# Fitting an antibody to a lysine-rich helix and strand

A surface rich in lysine poses a double problem: the charged tips need polar partners or water, while the hydrocarbon stems can be covered like nonpolar side chains. The target here, a divergent AAA domain protein from Fusobacteriales (possibly one domain of it), mixes lysines with small polar and hydrophobic residues along its N-terminal helix and nearby strands.

Target sequence: MNNRIKFLVSSSENQYLERKSARIEPLDILKHLVAFANADGGSLVIGVEDNGEVTGFNTSKAHKIEEFKNISLVKLKDTPLLAKYEIFDVKNKNKEEDKILVISVEPVYDKVIKSYDNNVYF

Starting antibody Fv: VH: EVKLEESGGGLVQPGGSLKLSCAASGFTVDDYDMSWVRQTPDKRLELVAATYWSGSETYYPDSVKGRFTISRDRAKNTLYLQMSSLKSEDTAMYYCTREDDQFIGAFDYWGQGTLVTVSA VL: DIVMTQSQKFMSTSVGDRVTVTCKASQNVNNLVAWYQQKPGQSPKGLIYSAKNRFSGVPDRFIGSGSGTDFTLTISNVQSGDLAEYFCQQSGGDNTTFGAGTKLELK

Backbone model:
Amino acid sequence: MNNRIKFLVSSSENQYLERKSARIEPLDILKHLVAFANADGGSLVIGVEDNGEVTGFNTSKAHKIEEFKNISLVKLKDTPLLAKYEIFDVKNKNKEEDKILVISVEPVYDKVIKSYDNNVYF
Amino acid sequence: EVKLEESGGGLVQPGGSLKLSCAASGFTVDDYDMSWVRQTPDKRLELVAATYWSGSETYYPDSVKGRFTISRDRAKNTLYLQMSSLKSEDTAMYYCTREDDQFIGAFDYWGQGTLVTVSA
Amino acid sequence: DIVMTQSQKFMSTSVGDRVTVTCKASQNVNNLVAWYQQKPGQSPKGLIYSAKNRFSGVPDRFIGSGSGTDFTLTISNVQSGDLAEYFCQQSGGDNTTFGAGTKLELK
Repeated sequence: MNNRIKFLVSSSENQYLERKSARIEPLDILKHLVAFANADGGSLVIGVEDNGEVTGFNTSKAHKIEEFKNISLVKLKDTPLLAKYEIFDVKNKNKEEDKILVISVEPVYDKVIKSYDNNVYF
Repeated sequence: EVKLEESGGGLVQPGGSLKLSCAASGFTVDDYDMSWVRQTPDKRLELVAATYWSGSETYYPDSVKGRFTISRDRAKNTLYLQMSSLKSEDTAMYYCTREDDQFIGAFDYWGQGTLVTVSA
Repeated sequence: DIVMTQSQKFMSTSVGDRVTVTCKASQNVNNLVAWYQQKPGQSPKGLIYSAKNRFSGVPDRFIGSGSGTDFTLTISNVQSGDLAEYFCQQSGGDNTTFGAGTKLELK
């Protein structure tokens, strides 16, 4: 049915796909987005564990979806990094309604992107 | 015990309409992704309709889009397939299917099927 | 649409043999492949999900393998009850598609 979600959560992590718990600090996602932009692009999925388990945003100590969106929009606003933000309705591991966030980053080929900390990530 | 029981098949003229039902027991139909899969006389399997557990999303292949509609009735715990503008190519056994845990992509339960024959 | 190709439509075997049914996806589908068994006059029955996992009650002699594009169903120690048609199915693309089937027959 929603086969795009099935594909994203079933993948092994690779140069085009990274998955993170919503308990990760929002600032910590920026290195992944910068790395995608400096490489061949990719997607960061928030609310899915490394093993593919869907924990969503309703789990204990999860940060809110808007914190992840806002941190990248604010901290990378002066870069040519292009990100697309998608929110999907899912069932979490407890079979309860929840959400995941997918941030897709296009590659930037004509300059090297630095994160807010002036570091370059690949 | 999970059971799916299809009904409503039969002989219909080209251009006609038919509504298939799938009575579900042992689970709540609204909690799962549900689908209709048909098997044509040459034994080929084709997904013809799917509905997401939340009801906010449906899928139809181009072969039936605009002609088939999947729906649920929560009170009756029943899945439906409304078929219209039927063609001879729609002749098939129609199965109701359930998908176990929306993230594995496989149909864990199939009904016995209901036969639809579209013939002049 | 992602095309699932089962290159052999028929396979001949004997009881006790080991057979391998193949399925190739036209694009990467991760591990989102299932296998179904269908006996004459019956509905399809799930054997394998997520490429390698058996459904409950499926004997250990049914072995799924593969990822990406190349998938196999291996049946060890074939029983007479295993003489059926086998279909692969993917859900890694935008739409779900099935292979055309492989019919396992006695020699």

Every structure here is computed, as is every verdict on binding; nothing is measured. Binder residues carry the prefix HC (heavy chain) or LC (light chain), and residues without a prefix are the target's. Numbering is sequential along each chain and follows no antibody scheme. Each candidate is built from the incumbent, the best design so far, and compared with it.

## 1. HC Asp101Arg/Gln102Asn and LC Gly93Thr

In CDR-H3, HC Asp101 forms a salt bridge with the target's Lys95, while HC Gln102 has no steady partner. In CDR-L3, the backbone of LC Gly93 hydrogen-bonds to Asn3.

The result is a large predicted loss. The complex cannot be modelled with confidence, so the new contacts are unknown. Arginine facing a lysine would turn attraction into repulsion, which makes it a natural suspect, although the other substitutions may contribute.

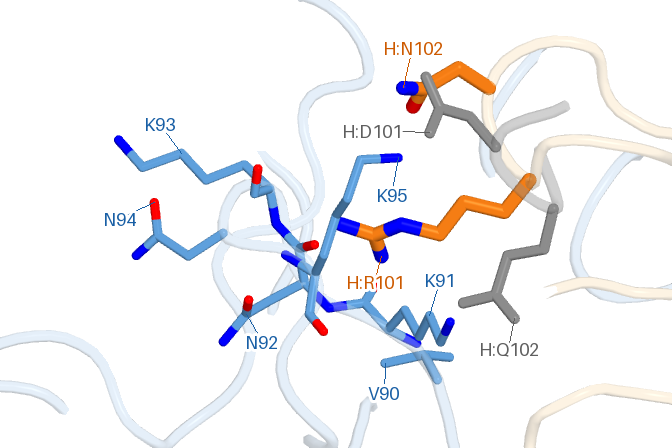
HC Asp101Arg/Gln102Asn is laid onto the earlier pose beside Val90 through Lys95, with old side chains gray, new ones orange and target residues blue. Only one of the repeated predictions is pictured each time, with dashes for its possible hydrogen bonds; some don't hold up in repeat predictions, and the text doesn't count them.

## 2. HC Tyr32Asn/Asp33Asn

These CDR-H1 residues lie at the edge of the contact, where HC Tyr32 grazes Lys91 and HC Asp33 grazes Met1.

This candidate is predicted to bind more weakly, and it has no reliable pose. Such faint contacts explain little, though removing an acid may reduce the general attraction to a lysine-rich site.

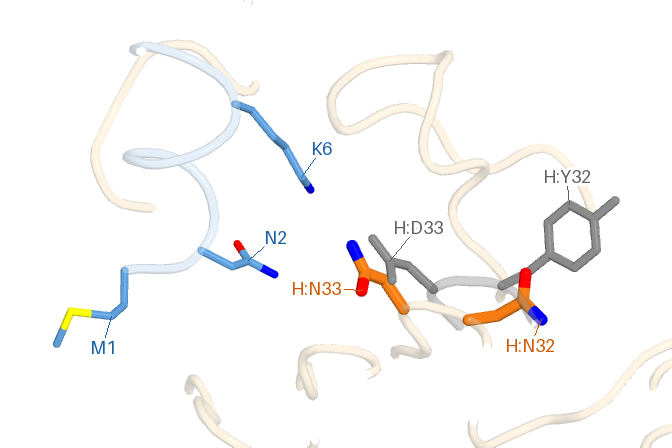
HC Tyr32Asn/Asp33Asn is shown with target residues Met1, Asn2 and Lys6.

## 3. LC Ser91Asn/Gly92Thr

LC Ser91 hydrogen-bonds through its backbone to Asn3 on the target helix, and LC Gly92 lies just within reach of Phe7.

The predicted effect is strongly negative. No trustworthy structure shows why. A backbone bond depends on loop shape, and replacing flexible glycine with branched threonine, next to another enlarged residue, could distort CDR-L3.

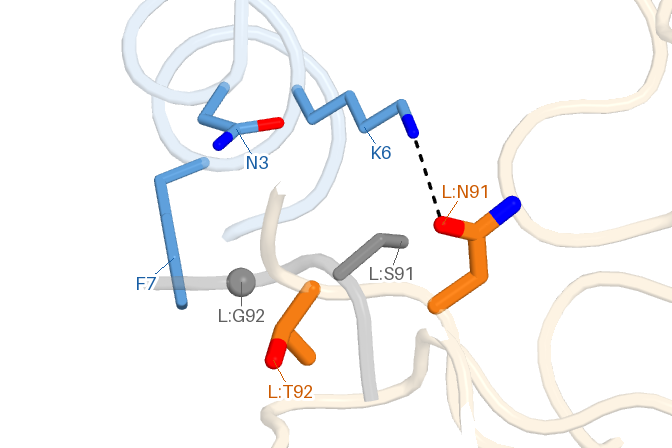
LC Ser91Asn/Gly92Thr appears beside the target's Asn3, Lys6 and Phe7.

## 4. HC Asp33Leu/Trp53Tyr

HC Trp53, in CDR-H2, rests against the strand residues Val90, Lys91 and Glu97. HC Asp33 only brushes Met1.

A large predicted loss follows, with the binder's placement left uncertain. Tyrosine may fit the strand patch poorly because of its polar hydroxyl, and leucine removes a negative charge. The two effects cannot be separated.

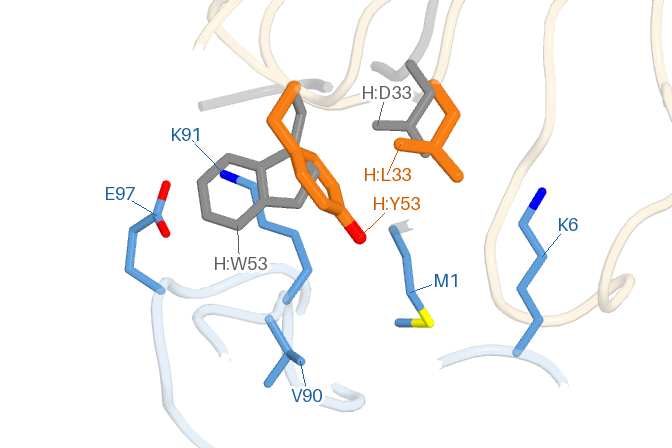
HC Asp33Leu/Trp53Tyr is drawn with the target's Met1, Lys6, Val90, Lys91 and Glu97.

## 5. HC Gly105Glu and LC Leu32Arg

LC Leu32, in CDR-L1, lies against Lys6 and Ser10 on the helix. HC Gly105 makes marginal contact with the same lysine.

The candidate is predicted to bind far more weakly, and its contacts cannot be assigned. Arginine plausibly replaces nonpolar packing with a like charge beside Lys6. Glutamate looks complementary, but a position held by glycine may have no room for it.

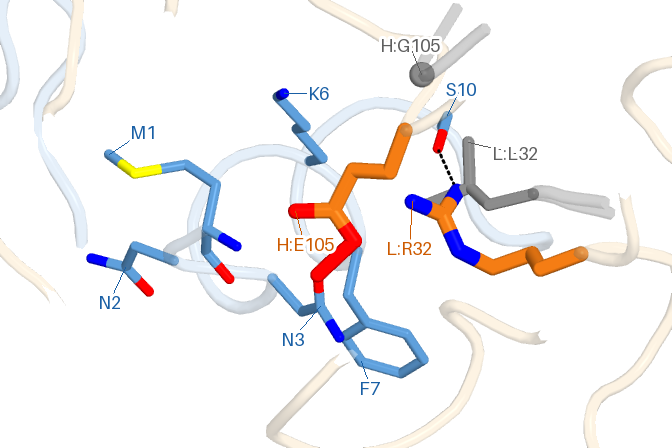
HC Gly105Glu and LC Leu32Arg are shown near target residues including Asn3, Lys6, Phe7 and Ser10.

## 6. HC Phe103Glu and LC Leu32Arg

Arginine again replaces the leucine that covers Lys6 and Ser10. The accompanying substitution falls at HC Phe103, which has no persistent target contact.

The predicted effect is negative, again without a dependable pose. Its recurrence casts suspicion on LC Arg32, but that substitution is not tested alone.

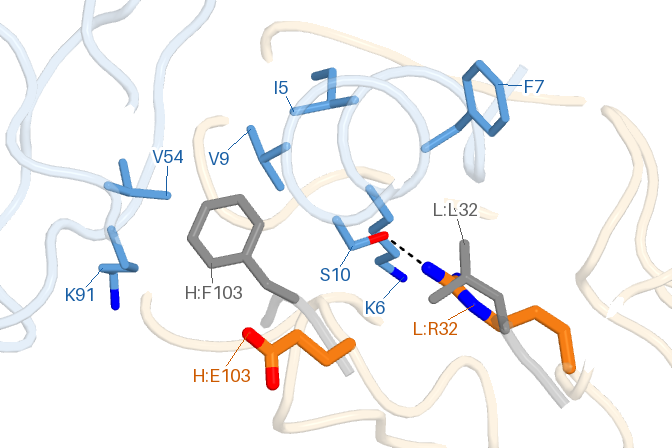
HC Phe103Glu and LC Leu32Arg appear with target residues including Lys6, Val9, Ser10, Val54 and Lys91.

## 7. HC Asp33Asn/Thr51Pro and LC Gly92Asn

HC Asp33 and LC Gly92 lightly touch Met1 and Phe7, respectively. HC Thr51, in CDR-H2, does not steadily engage the target.

The predicted loss is large, and no convincing complex emerges. Since little direct contact is at stake, the cause may lie in loop shape: proline restricts the backbone and removes an amide hydrogen, while losing glycine narrows the available conformations.

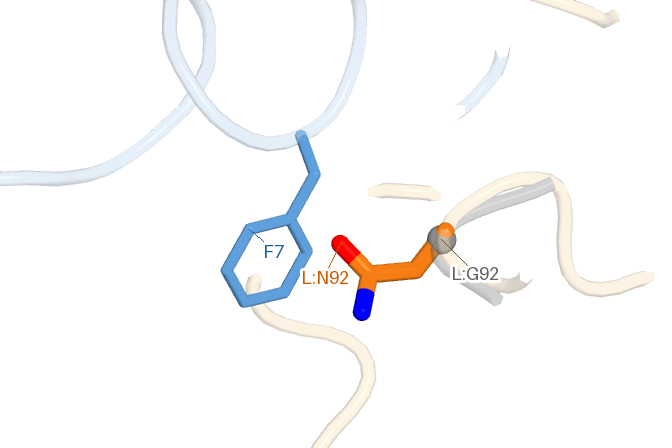
LC Gly92Asn is laid onto the earlier pose next to the target's Phe7.

## 8. HC Asp33Ser/Glu57Asp and LC Leu32Asn

HC Glu57 hydrogen-bonds to Asn2, HC Asp33 skims Met1, and LC Leu32 covers Lys6 and Ser10.

Together the substitutions give a predicted loss. HC Ser33 now skims Asn2, HC Asp57 leans on Met1 and bonds to its backbone, and LC Asn32 both touches and hydrogen-bonds to Lys6. Elsewhere, HC Asp31 gains a salt bridge to Lys91, and HC Tyr52 reaches Ile5 and Asp89. However, HC Glu99 loses its salt bridge to Lys6, and LC Asn30 lets go of Phe7. The new contacts apparently fail to repay those given up along the helix.

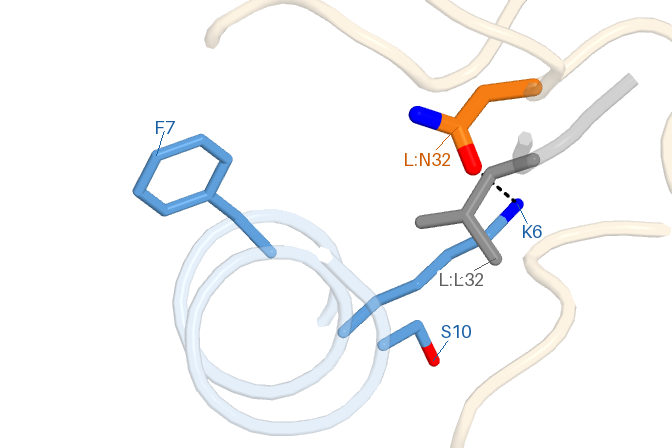
LC Leu32Asn is shown against the target's Lys6, Phe7 and Ser10.

## 9. HC Gln102Ser/Phe103Ser

Neither of these CDR-H3 residues holds a steady contact with the target.

The candidate is nevertheless predicted to bind far more weakly, so the starting design remains the incumbent. Its contacts do not explain this, and the new pose is unreliable. Adjacent serines might leave the loop too mobile or too poorly packed.

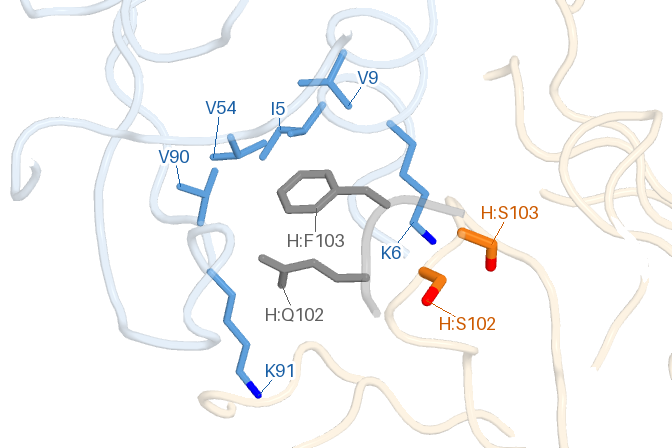
HC Gln102Ser/Phe103Ser is laid onto the earlier pose near the target's Ile5, Lys6, Val9, Val54, Val90 and Lys91.

## 10. HC Trp53Phe/Phe103Pro

HC Trp53 spans Val90, Lys91 and Glu97, whereas HC Phe103 lacks a regular partner.

This pair brings a predicted gain and becomes the incumbent. HC Phe53 rests on Lys91, and HC Pro103 makes no steady contact. LC Asn30 even loses its hydrogen bonds to Phe7 and Ser10 and its packing against Ser11, so the contacts do not account for the gain. Proline may hold CDR-H3 in a useful shape, or the smaller nonpolar ring may seat more easily.

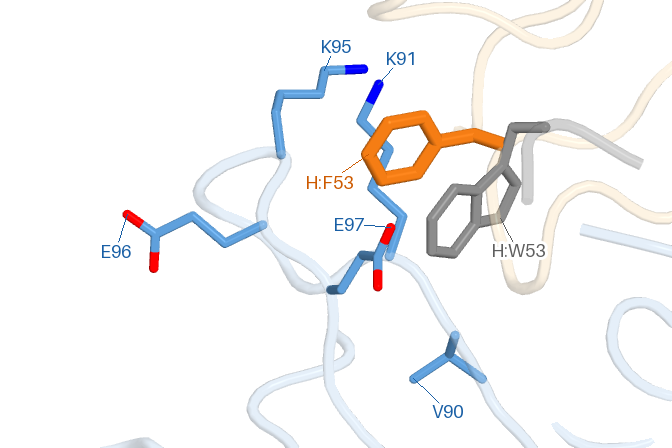
HC Trp53Phe is drawn with the target's Val90, Lys91, Lys95, Glu96 and Glu97.

## 11. HC Tyr32Glu/Gln102Leu and LC Phe55Leu

In the new incumbent, HC Tyr32 grazes Lys91 and Lys95. Neither HC Gln102 nor LC Phe55, in CDR-L2, consistently meets the target.

The predicted effect is positive, and all three substitutions carry forward. The pose shifts: HC Glu32 forms a salt bridge with Lys91, and HC Leu102 nestles against Met1, Lys6 and Val9, while LC Leu55 remains unengaged. HC Tyr52 also gains a bond to the Met1 backbone. Among the costs, HC Asp100 loses a salt bridge to Lys95, and positively charged HC Arg98 comes close to that lysine.

The new charge pair and hydrophobic packing probably outweigh these costs, though neither is isolated. Both offer chemistry missing from the neutral polar residues tried earlier at these positions.

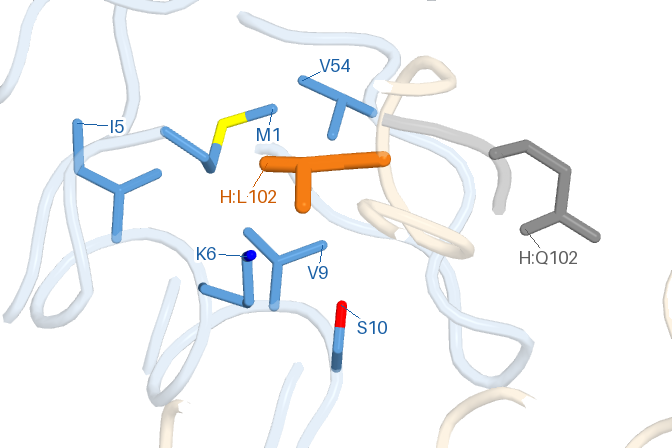
HC Gln102Leu is shown with the old binder laid onto the new pose, among the target's Met1, Ile5, Lys6, Val9, Ser10 and Val54.

## 12. HC Asp31Leu/Tyr52Asn

HC Asp31 hydrogen-bonds to Lys91 through its own backbone. HC Tyr52 lies over Met1 and Asn2 and bonds to the Met1 backbone.

Predicted binding is essentially unchanged, and the incumbent stays. HC Leu31 keeps the backbone bond, which needs no particular side chain. HC Asn52 has no steady contact and LC Ser91 stops packing against Lys6, but HC Leu102 reaches Val54, perhaps compensating.

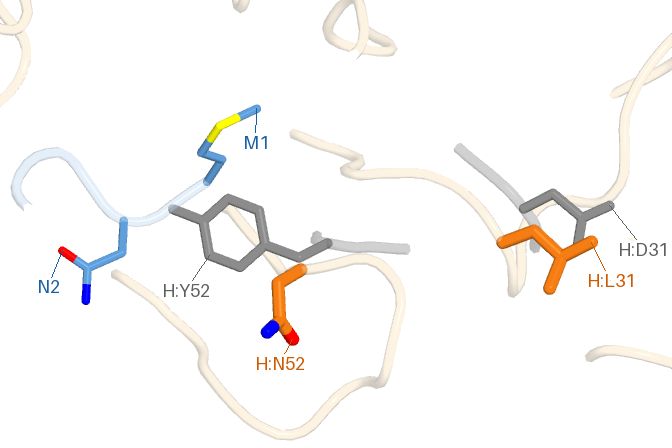
HC Asp31Leu/Tyr52Asn appears with the target's Met1 and Asn2.

## 13. HC Asp31Leu/Phe53Tyr and LC Asn31Ser

In the incumbent's pose, HC Phe53 covers Val90, Lys91 and Glu97, and the HC Asp31 backbone bonds to Lys91. LC Asn31 touches Ser11 and hydrogen-bonds to both the backbone and side chain of Ser12.

The outcome is a predicted loss. HC Leu31 again preserves its bond, but HC Tyr53 packs only against Lys91. LC Ser31 bonds to Ser11 and the Ser12 backbone, while LC Asn30 loses contacts with both serines and HC Tyr52 loses its bond to Met1. As in candidate 4, a hydroxyl on the ring may suit the strand patch poorly, although the light-chain substitution could also be responsible.

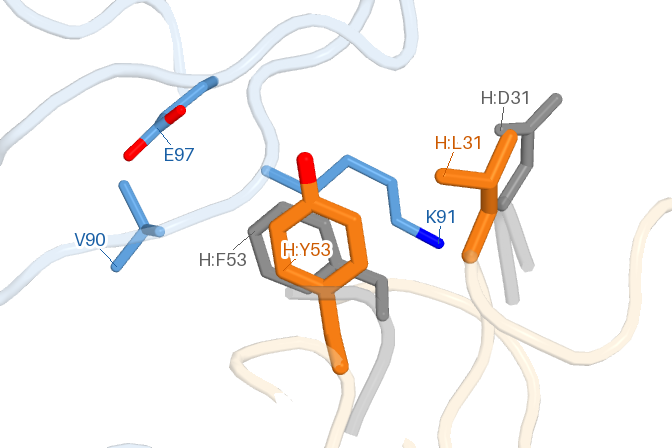
HC Asp31Leu/Phe53Tyr is shown beside the target's Val90, Lys91 and Glu97.

## 14. HC Ser54Thr and LC Asn30Tyr

HC Ser54 has no lasting target contact. LC Asn30 touches Phe7 and Ser11 and bonds to the Ser12 backbone.

The candidate is predicted to bind more tightly and replaces the incumbent. LC Tyr30 lies against Phe7, and HC Thr54 just reaches Asp89 and Glu97. HC Tyr52 and HC Glu99 trade their bonds to the Met1 backbone for bonds to the Asp89 backbone and Asn2, respectively. HC Tyr52 also meets Ile5, while HC Asp33 stops packing against Met1. Aromatic packing on Phe7 is a plausible source of the gain, but so is the heavy-chain rearrangement.

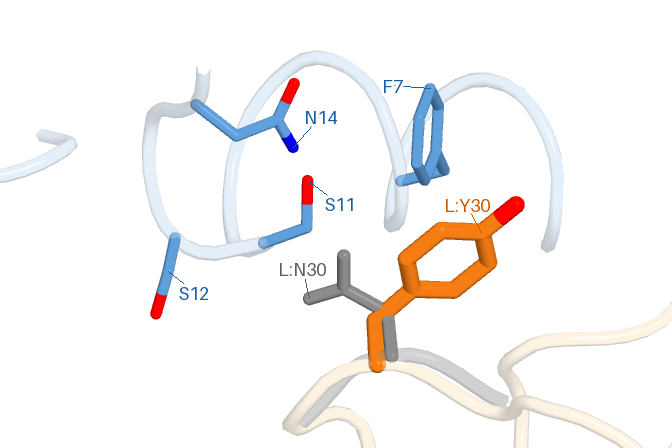
LC Asn30Tyr is drawn with the target's Phe7, Ser11, Ser12 and Asn14.

## What the predictions favor

Candidate 14 is the best design overall, with a large predicted gain over the start and a confidently modelled interface. It carries HC Tyr32Glu/Trp53Phe/Ser54Thr/Gln102Leu/Phe103Pro and LC Asn30Tyr/Phe55Leu.

Final sequence: VH: EVKLEESGGGLVQPGGSLKLSCAASGFTVDDEDMSWVRQTPDKRLELVAATYFTGSETYYPDSVKGRFTISRDRAKNTLYLQMSSLKSEDTAMYYCTREDDLPIGAFDYWGQGTLVTVSA VL: DIVMTQSQKFMSTSVGDRVTVTCKASQNVYNLVAWYQQKPGQSPKGLIYSAKNRLSGVPDRFIGSGSGTDFTLTISNVQSGDLAEYFCQQSGGDNTTFGAGTKLELK

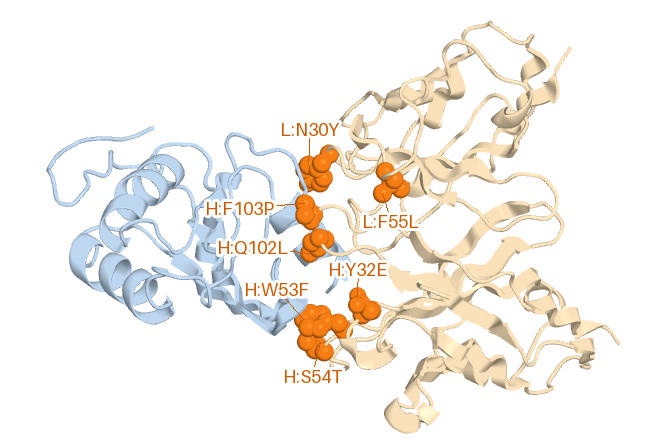
The whole final complex shows the target in pale blue and the binder in pale orange, with side chains that differ from the start as orange spheres.

The predictions favor acids placed to meet the target's lysines: HC Glu32 at Lys91, HC Asp101 at Lys91 and Lys95, and HC Glu99 at Lys6. Around these they favor nonpolar or aromatic packing, with HC Phe53 on the strands, HC Leu102 against Lys6 and Val9, and LC Tyr30 and LC Leu32 around Phe7. Backbone bonds from HC Pro103 to Ser10, HC Gly105 to Lys6 and LC Gly93 to Asn3 suggest that loop shape matters too. HC Asp31 and HC Tyr52 appear more tolerant of change.

Because every candidate combines substitutions, the cautions are inferences. The predictions argue against arginine at HC 101 or LC 32, tyrosine at HC 53, small polar residues at HC 102 and HC 103, and replacing HC Asp33. They also favor keeping the glycines of CDR-H3 and CDR-L3, where the binder's backbone approaches the helix.